Fitting a minibinder to cyanobacterial Dps

A tryptophan is the landmark of this site, a broad aromatic ring on a helix of the target, with a phenylalanine beside it and a histidine about a turn away. The target is the DNA starvation/stationary phase protection protein Dps from Cyanobacteriota, and the binder is a 63-residue minibinder. Every structure here is computed, and every binding outcome is judged from those models, with nothing measured.

Here is the target: MSRDSQYFYSTRIDIPEMLRTQLIELLNQTLASTLDLKTQVKQAHWNVKGKDFYQLHELFDEIAAEVEEFIDLVAERITALGGYALGTARIAAQQSELPEYPFDLVEGMDHVTALADRFAIYAKSLRDGIQKTNELNEMNTNDLYIEISRTIDKRLWFLEAHLQTATNTSGAATANTQSHAVKAGAKEAKALR

And here is the starting binder: MIEELEAEFEAFIAPLEALENSPGVSKEERKFLKKLIRFYRKSHRRFIWALKNEQKAEEEQSQ

Co-folded model of the target and the binder:
Amino acid sequence: MSRDSQYFYSTRIDIPEMLRTQLIELLNQTLASTLDLKTQVKQAHWNVKGKDFYQLHELFDEIAAEVEEFIDLVAERITALGGYALGTARIAAQQSELPEYPFDLVEGMDHVTALADRFAIYAKSLRDGIQKTNELNEMNTNDLYIEISRTIDKRLWFLEAHLQTATNTSGAATANTQSHAVKAGAKEAKALR
Amino acid sequence: MIEELEAEFEAFIAPLEALENSPGVSKEERKFLKKLIRFYRKSHRRFIWALKNEQKAEEEQSQ
């Protein structure tokens, strides 16, 4: 898989082939994780139970639809660079950076926690992509990573808000961790967790 | 049945509304919480409406 340069398509884009090869490899790693993330959100959507069932069922479905849009954005950037998008279930299973989704969850908030953990890992991988594309000075792909990163940070914040009930916001002693999640509102503190 | 579901929804939403009104949240975080709460209230209303229509259909068929 890391030798995908052998499936390189001819293109008139004015980006050198060596640079396109590096971008395509990075983007295919992201594509695998994005596909896996979507399937794990759907797993939560299908399996959430209990008194919070309907609310979480609807939220997870909306989140999955957003992640689905990112699959297309990433795949289409790969092909625009002359690459071959590697988006089958088998490739995603082998290449994804996400841990396997747990199958023993009982409460709806356990699903929220599992998804928040995975969104945090994915958010970090997107920030690594922002850094790498900046170092490569390829700003269109950099802008793509930033766009996805902003939405993912917002969804991580939404997930974490459920975990910050009145019992979790009661103490000044929790101010360091909860203040970062709450105060950041804009995105960055959710990633620090 | 529907009354119980309304009570369960209010118990679900109350911590989020408390967080929204907390002095510890920023203006931006408050905007996000309002959007989330609005999403849930809209979804809940559709759910209750669908349940009322299902109950009405069952009553008409059993008559």
């Amino acid at each position: 898989m890391s030798r995908d340069s052998q499936y390189f398509y001819s293109t008139r884009i004015d980006i050198p082939e060596m640079l396109r090869t590096q971008l395509i490899e990075l983007l295919n790693q992201t594509l695998a994780s994005t596909l896996d993330l979507k399937t794990q959100v759907k797993q939560a959507h299908w399996n959430v139970k209990g008194k919070d069932f309907y609310q979480l069922h609807e939220l997870f479905d909306e989140i999955a639809a957003e992640v689905e849009e990112f699959i297309d954005l990433v795949a289409e950037r790969i092909t625009a660079l002359g690459g071959y998008a590697l988006g089958t279930a088998r490739i995603a299973a082998q290449q994804s950076e996400l841990p396997e989704y747990p199958f023993d969850l009982v409460e709806g908030m356990d699903h929220v926690t599992a998804l928040a953990d995975r969104f945090a890992i994915y958010a970090k991988s997107l920030r690594d992509g922002i850094q790498k594309t900046n170092e490569l000075n390829e700003m269109n792909t950099n802008d793509l990573y930033i766009e996805i990163s902003r939405t993912i940070d917002k969804r991580l914040w939404f997930l974490e808000a459920h975990l910050q009930t009145a019992t979790n916001t009661s103490g000044a002693a929790t101010a360091n961790t909860q203040s970062h999640a709450v105060k950041a509102g804009a995105k960055e503190a959710k990633a620090l967790r | 049945m529907i009354e119980e579901l309304e009570a369960e929804f209010e118990a679900f939403i109350a911590p989020l509304e408390a967080l929204e009104n907390s002095p510890g949240v920023s203006k931006e975080e408050r905007k996000f919480l309002k959007k989330l709460i609005r999403f849930y209230r809209k979804s809940h209303r559709r759910f209750i409406w669908a349940l009322k229509n299902e109950q009405k259909a069952e009553e008409e068929q059993s008559q």

That tryptophan is the target's Trp157, on a helical stretch with Lys154, Phe158, Ala161 and His162. The site also takes in a helix running from Tyr54 to Glu62, the loop residues Lys51 and Asp52, and Met109. The binder meets this surface with two helices. All mutations are in the binder, and each trial is compared with the best design so far, which we call the working design.

The first trial is L16K+Y40F. The binder's Leu16, on its first helix, rests against the target's Ala161. Its Tyr40, on the second, lies against the target's Gln55 and Leu59 and hydrogen-bonds to His162. Placed in the working design, the pair shifts predicted binding sharply for the worse, and no reliable pose emerges. Lysine brings charge to a nonpolar contact and phenylalanine lacks the hydrogen-bonding hydroxyl, so either could be responsible.

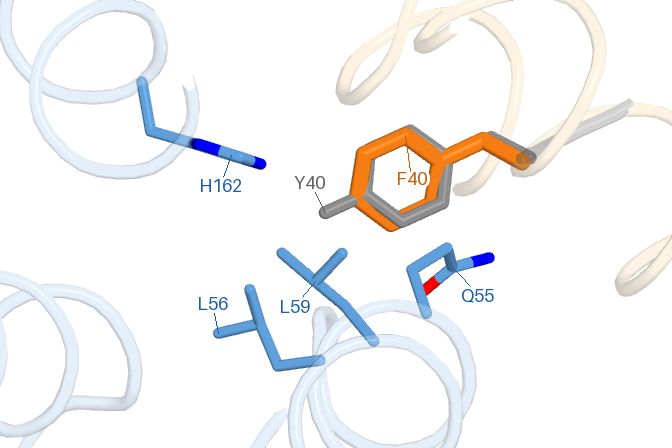
Y40F near the target's Gln55, Leu56, Leu59 and His162, with the old side chain in gray, the new one in orange and target residues in blue. Each close-up shows one of several predicted models, with close polar atoms joined by dashes; some don't hold up in repeat predictions, and the text doesn't count them.

Next comes E29S+F32L+Y40L, all on the second helix. The binder's Glu29 touches the target's Trp157 and Lys183, Phe32 covers Lys154, Trp157 and Phe158, and Tyr40 reaches His162. Relative to the working design, predicted binding deteriorates greatly. The model cannot place the binder with confidence, perhaps because all three side chains shrink and two aromatic rings disappear together.

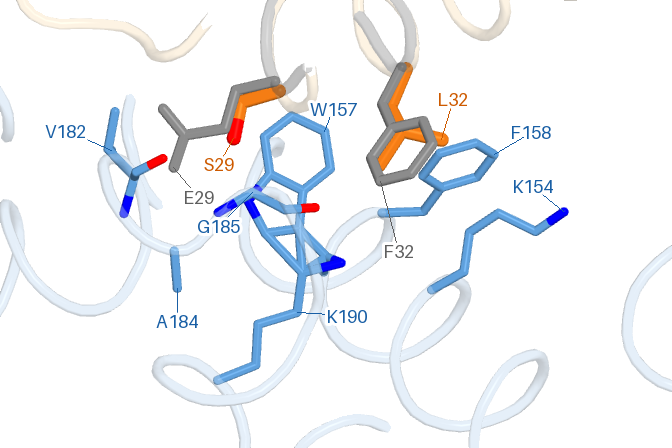
E29S and F32L near the target's Lys154, Trp157 and Phe158.

In L16V+L19G, both of the binder leucines that lean on the target's Ala161 are replaced. With this pair, the modelled complex seems far more loosely bound and has no dependable pose. Alanine offers only a methyl group, so the binder probably has to supply the reach. Valine and glycine are shorter, and both suit a helix less well.

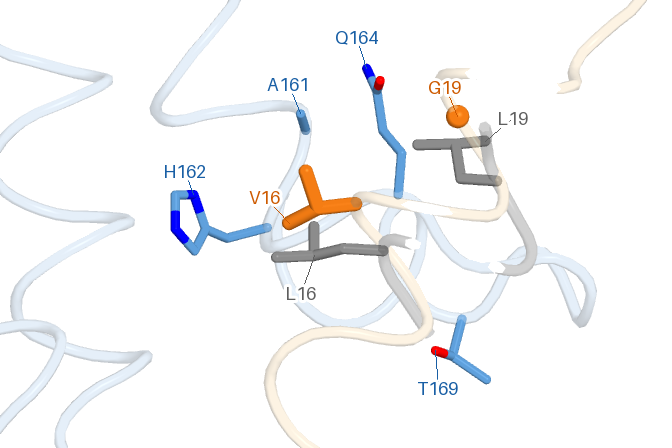
L16V and L19G near the target's Ala161 and His162.

Now consider F12L+E29P. The binder's Phe12 sits among the target's Asp52, Gln55, Met109 and His162, while Glu29 lies by Trp157. The variant gives a large loss of predicted affinity, with no trustworthy placement. Leucine may fill the space less well than a flat ring, and proline may disturb the second helix.

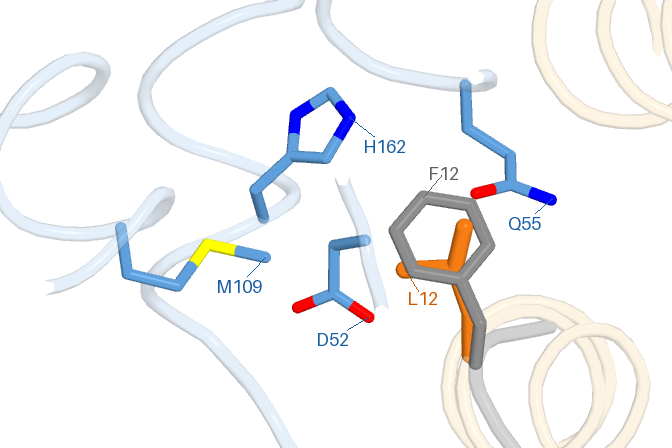
F12L among the target's Asp52, Gln55, Met109 and His162.

F32W+Y40H exchanges rings at two binder positions, Phe32 over the target's Trp157 and Phe158, and Tyr40 by Gln55, Leu59 and His162. The computed verdict is stabilizing, and this becomes the working design. Trp32 keeps the same partners, and His40 retains the hydrogen bond to His162. The pose shifts, and the binder's Ser43 loses a backbone hydrogen bond with the target's Tyr54. The larger ring at 32 may cover the aromatic patch better, though we cannot divide the credit. At 40, histidine shares with tyrosine a hydrogen-bonding ability that phenylalanine and leucine lack.

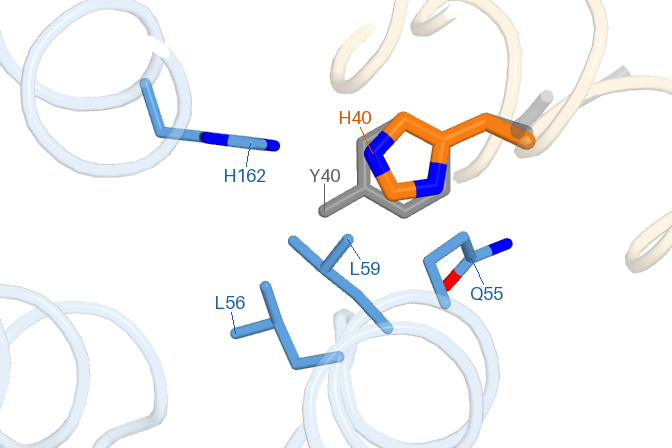
Y40H beside the target's Gln55, Leu56, Leu59 and His162.

We move to F12G+W32L, which alters the binder's ring by the target's Met109 and His162 and its ring over Trp157 and Phe158. Swapped into the working design, these mutations severely impair predicted binding. No convincing pose remains, plausibly because each helix gives up a broad contact surface.

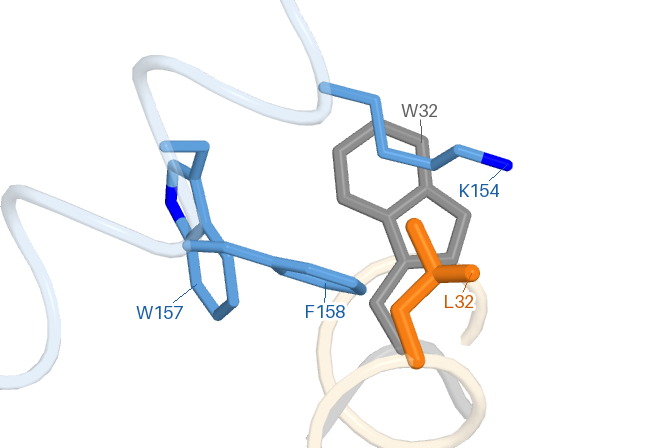
W32L beside the target's Lys154, Trp157 and Phe158.

The next trial, F12Y+S43A, adds a hydroxyl to the binder's Phe12, near the target's Asp52 and Met109, and removes one from Ser43, which touches Glu58. In the working design, the pair shifts predicted binding very unfavorably, leaving the pose uncertain. There may be no room for a hydroxyl at the tip of the ring, but this trial alone cannot separate the two mutations.

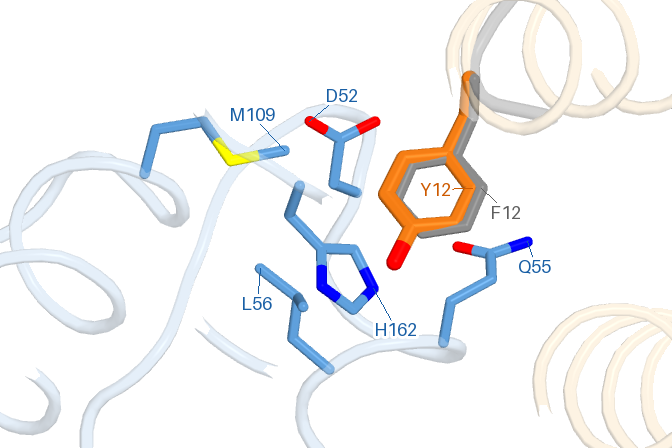
F12Y among the target's Asp52, Gln55, Leu56, Met109 and His162.

F9H+E29D+F39M spans both binder helices. Phe9 touches the target's Gln55, Glu29 now hydrogen-bonds to Trp157, and Phe39 lies across Glu58, Leu59 and Glu62. Against the working design, predicted binding falls off steeply, and the model finds no firm placement. Aspartate may be too short for the hydrogen bond, while histidine is more polar and methionine more flexible than the rings they replace.

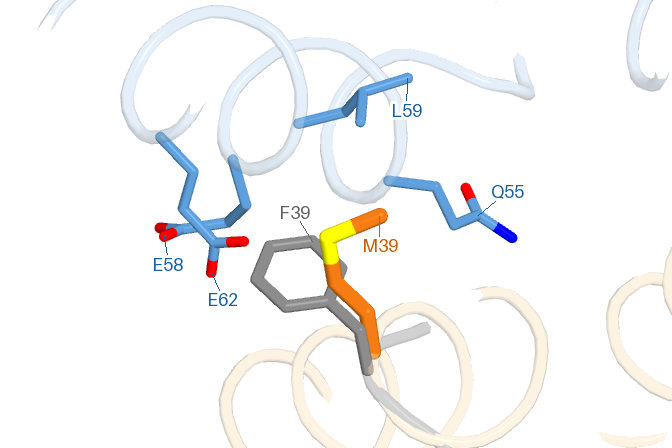
F39M beside the target's Gln55, Glu58, Leu59 and Glu62.

E8D+F47Y takes us to the edge of the site, where the binder's Glu8 grazes the target's Lys51 and Phe47 rests on Tyr54. With these mutations, the modelled complex seems more tightly bound, and both are carried forward. In a shifted pose, Asp8 makes fuller contact with Lys51 and Tyr47 stays on Tyr54. An acid suits a neighboring lysine, and a hydroxyl may suit an exposed edge, but the contacts do not say which matters.

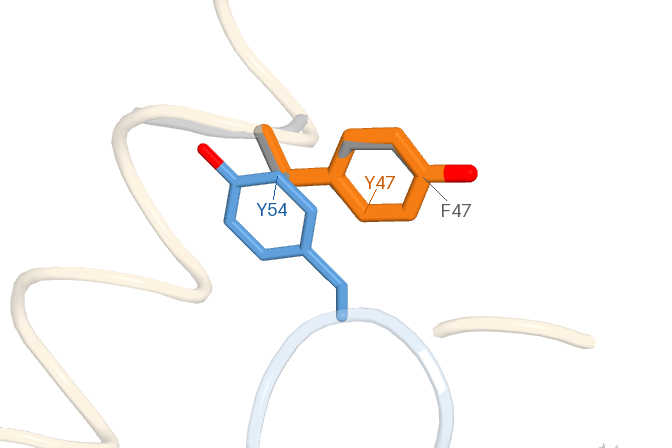
F47Y beside the target's Tyr54.

L16D+K35E introduces two acids. The binder's Leu16 currently touches the target's Ala161 and His162, while Lys35 has no consistent partner. The result is a loss of predicted affinity, so the working design stands. Glu35 forms a salt bridge with the target's Lys154 and touches Phe158, but Asp16 only brushes Ala161, His162 and Thr165. As the pose moves, the binder's Phe12 loses Leu56 and its Leu19 loses Ala161. Charge at a greasy contact seems to cost more than the salt bridge returns.

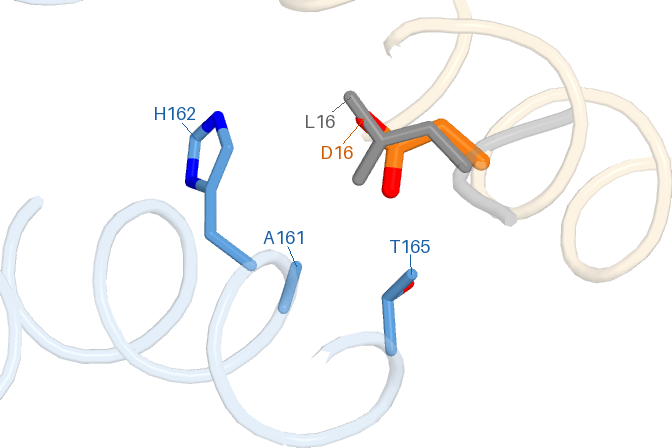
L16D near the target's Ala161, His162 and Thr165.

Then we have F12I+S43G. The binder's Phe12 is nestled among the target's Asp52, Gln55, Leu56, Met109 and His162, and Ser43 meets Tyr54 and Glu58. The computed verdict is strongly destabilizing, with no reliable pose. Branched isoleucine is probably a poor stand-in for a flat ring, and glycine may loosen the second helix.

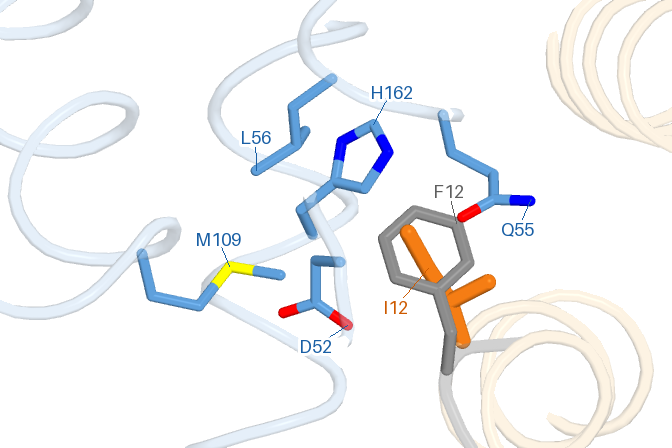
F12I among the target's Asp52, Gln55, Leu56, Met109 and His162.

F12W+E29D enlarges the binder's ring by the target's Met109 and shortens Glu29, the hydrogen-bond partner of Trp157. Introduced into the working design, the pair greatly weakens predicted binding, and the pose is unresolved. Tryptophan could be too big here, although E29D also appeared in an earlier losing trial and may contribute.

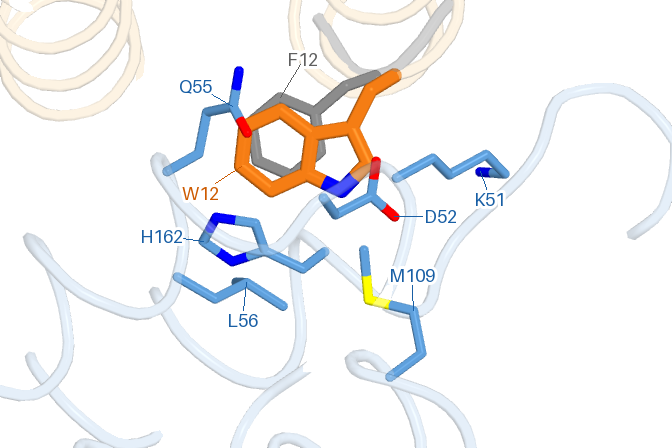
F12W near the target's Asp52, Gln55, Leu56, Met109 and His162.

E29Q+L33A+K35E works along the second helix, where the binder's Glu29 and Leu33 both meet the target's Trp157 and Lys35 has no regular contact. Together, the mutations shift predicted binding favorably, and all three join the working design. Gln29 and Ala33 still touch Trp157, though the hydrogen bond is gone. Glu35 again pairs with Lys154 and touches Phe158. Elsewhere, the binder's Leu19 gains Trp157 and its Leu36 gains Leu59. The charge pairing probably helps, and the small alanine may let the helices settle closer. This also points to L16D as the likelier problem in L16D+K35E.

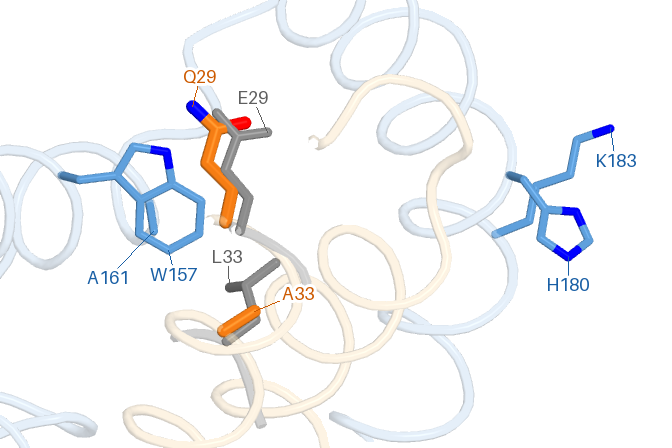
E29Q and L33A near the target's Trp157 and Ala161.

In A11E+S43A, the binder's Ala11 starts without a steady partner and Ser43 touches the target's Glu58. Relative to the working design, predicted binding is essentially unchanged, and neither mutation is kept. The pose shifts, Glu11 forms a salt bridge with the target's Lys51, Asp8 picks up contact with that lysine, and Ala43 meets Tyr54 and Glu58. An exposed salt bridge may add little in competition with water. Since S43A is tolerated here, F12Y looks the likelier cause of the loss with F12Y+S43A.

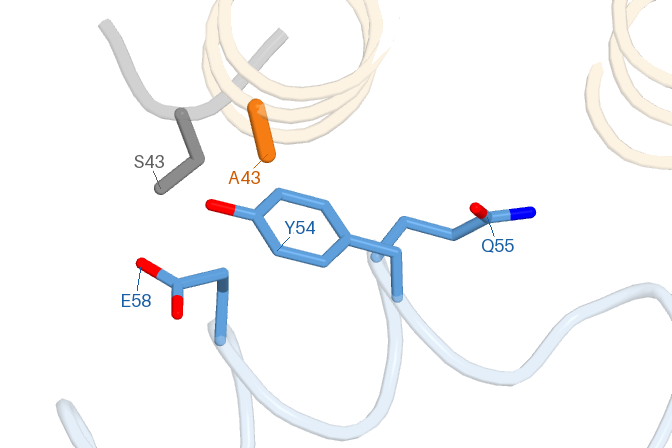
S43A beside the target's Tyr54, Gln55 and Glu58.

F9Y+F12S+F39M replaces three binder phenylalanines: Phe9 on the target's Gln55, Phe12 by Met109 and His162, and Phe39 over Glu58, Leu59 and Glu62. With this set, the modelled complex seems much more loosely bound. Tyr9 only skims Gln55, Ser12 keeps just a faint contact with Asp52, and Met39 brushes Leu59, Glu62, Arg155 and Phe158. The binder's Leu16 also loses His162. New contacts, including a hydrogen bond from its Ser43 to Glu58, apparently cannot make up for the lost packing.

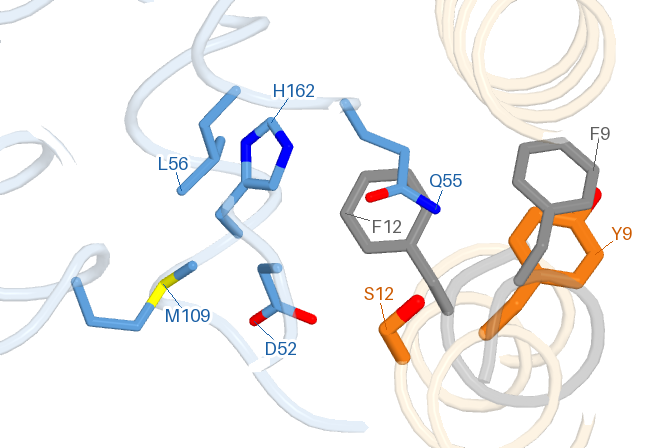
F9Y and F12S near the target's Asp52, Gln55, Leu56, Met109 and His162.

In S43A+H44N+Q55E, the binder's Ser43 starts against the target's Glu58, while His44 and the binder's own Gln55 have no lasting target contacts. Predicted affinity comes out about level, so the working design stays. Ala43 touches Tyr54 and Glu58, Asn44 grazes the target's Gln55, and the binder's Glu55 finds no partner. Its Asp8 gains contact with Lys51. These positions probably bear little of the load.

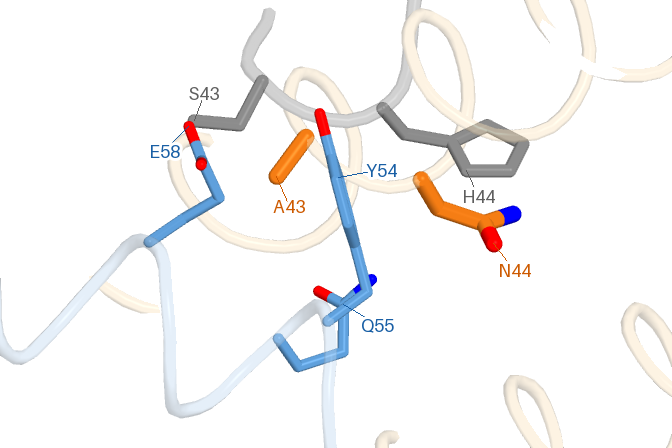
S43A and H44N near the target's Tyr54, Gln55 and Glu58.

The best design overall therefore carries E8D+E29Q+F32W+L33A+K35E+Y40H+F47Y. It has a confidently modelled interface and is predicted to bind far better than the start.

Its sequence is: MIEELEADFEAFIAPLEALENSPGVSKEQRKWAKELIRFHRKSHRRYIWALKNEQKAEEEQSQ

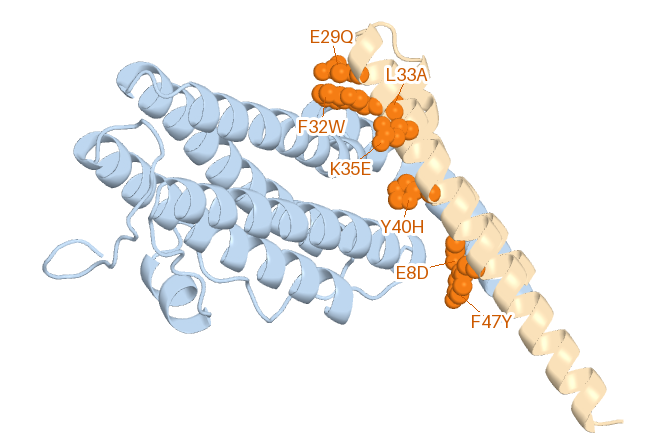
The whole final complex, with the target in pale blue, the binder in pale orange and the side chains that differ from the start as orange spheres.

So what does this target want? Bearing in mind that the mutations always came in groups, the predictions favor phenylalanine at binder position 12, by the target's Met109 and His162, since every variant replacing it fared far worse. They favor a large aromatic at 32 over Trp157 and Phe158, and a hydrogen-bonding ring at 40 facing His162. Leucines at 16 and 19 cover Ala161, with Leu36 and phenylalanines at 9 and 39 completing the nonpolar face.

Around that core, the best predictions have glutamate at 35 opposite the target's Lys154, glutamine at 29 and alanine at 33 beside Trp157, tyrosine at 47 on Tyr54, and aspartate at 8 near Lys51. Serine or alanine will do at 43. The predictions argue against charge at 16, against trading the central rings for smaller nonaromatic side chains, and against glycine or proline in the contacting helices.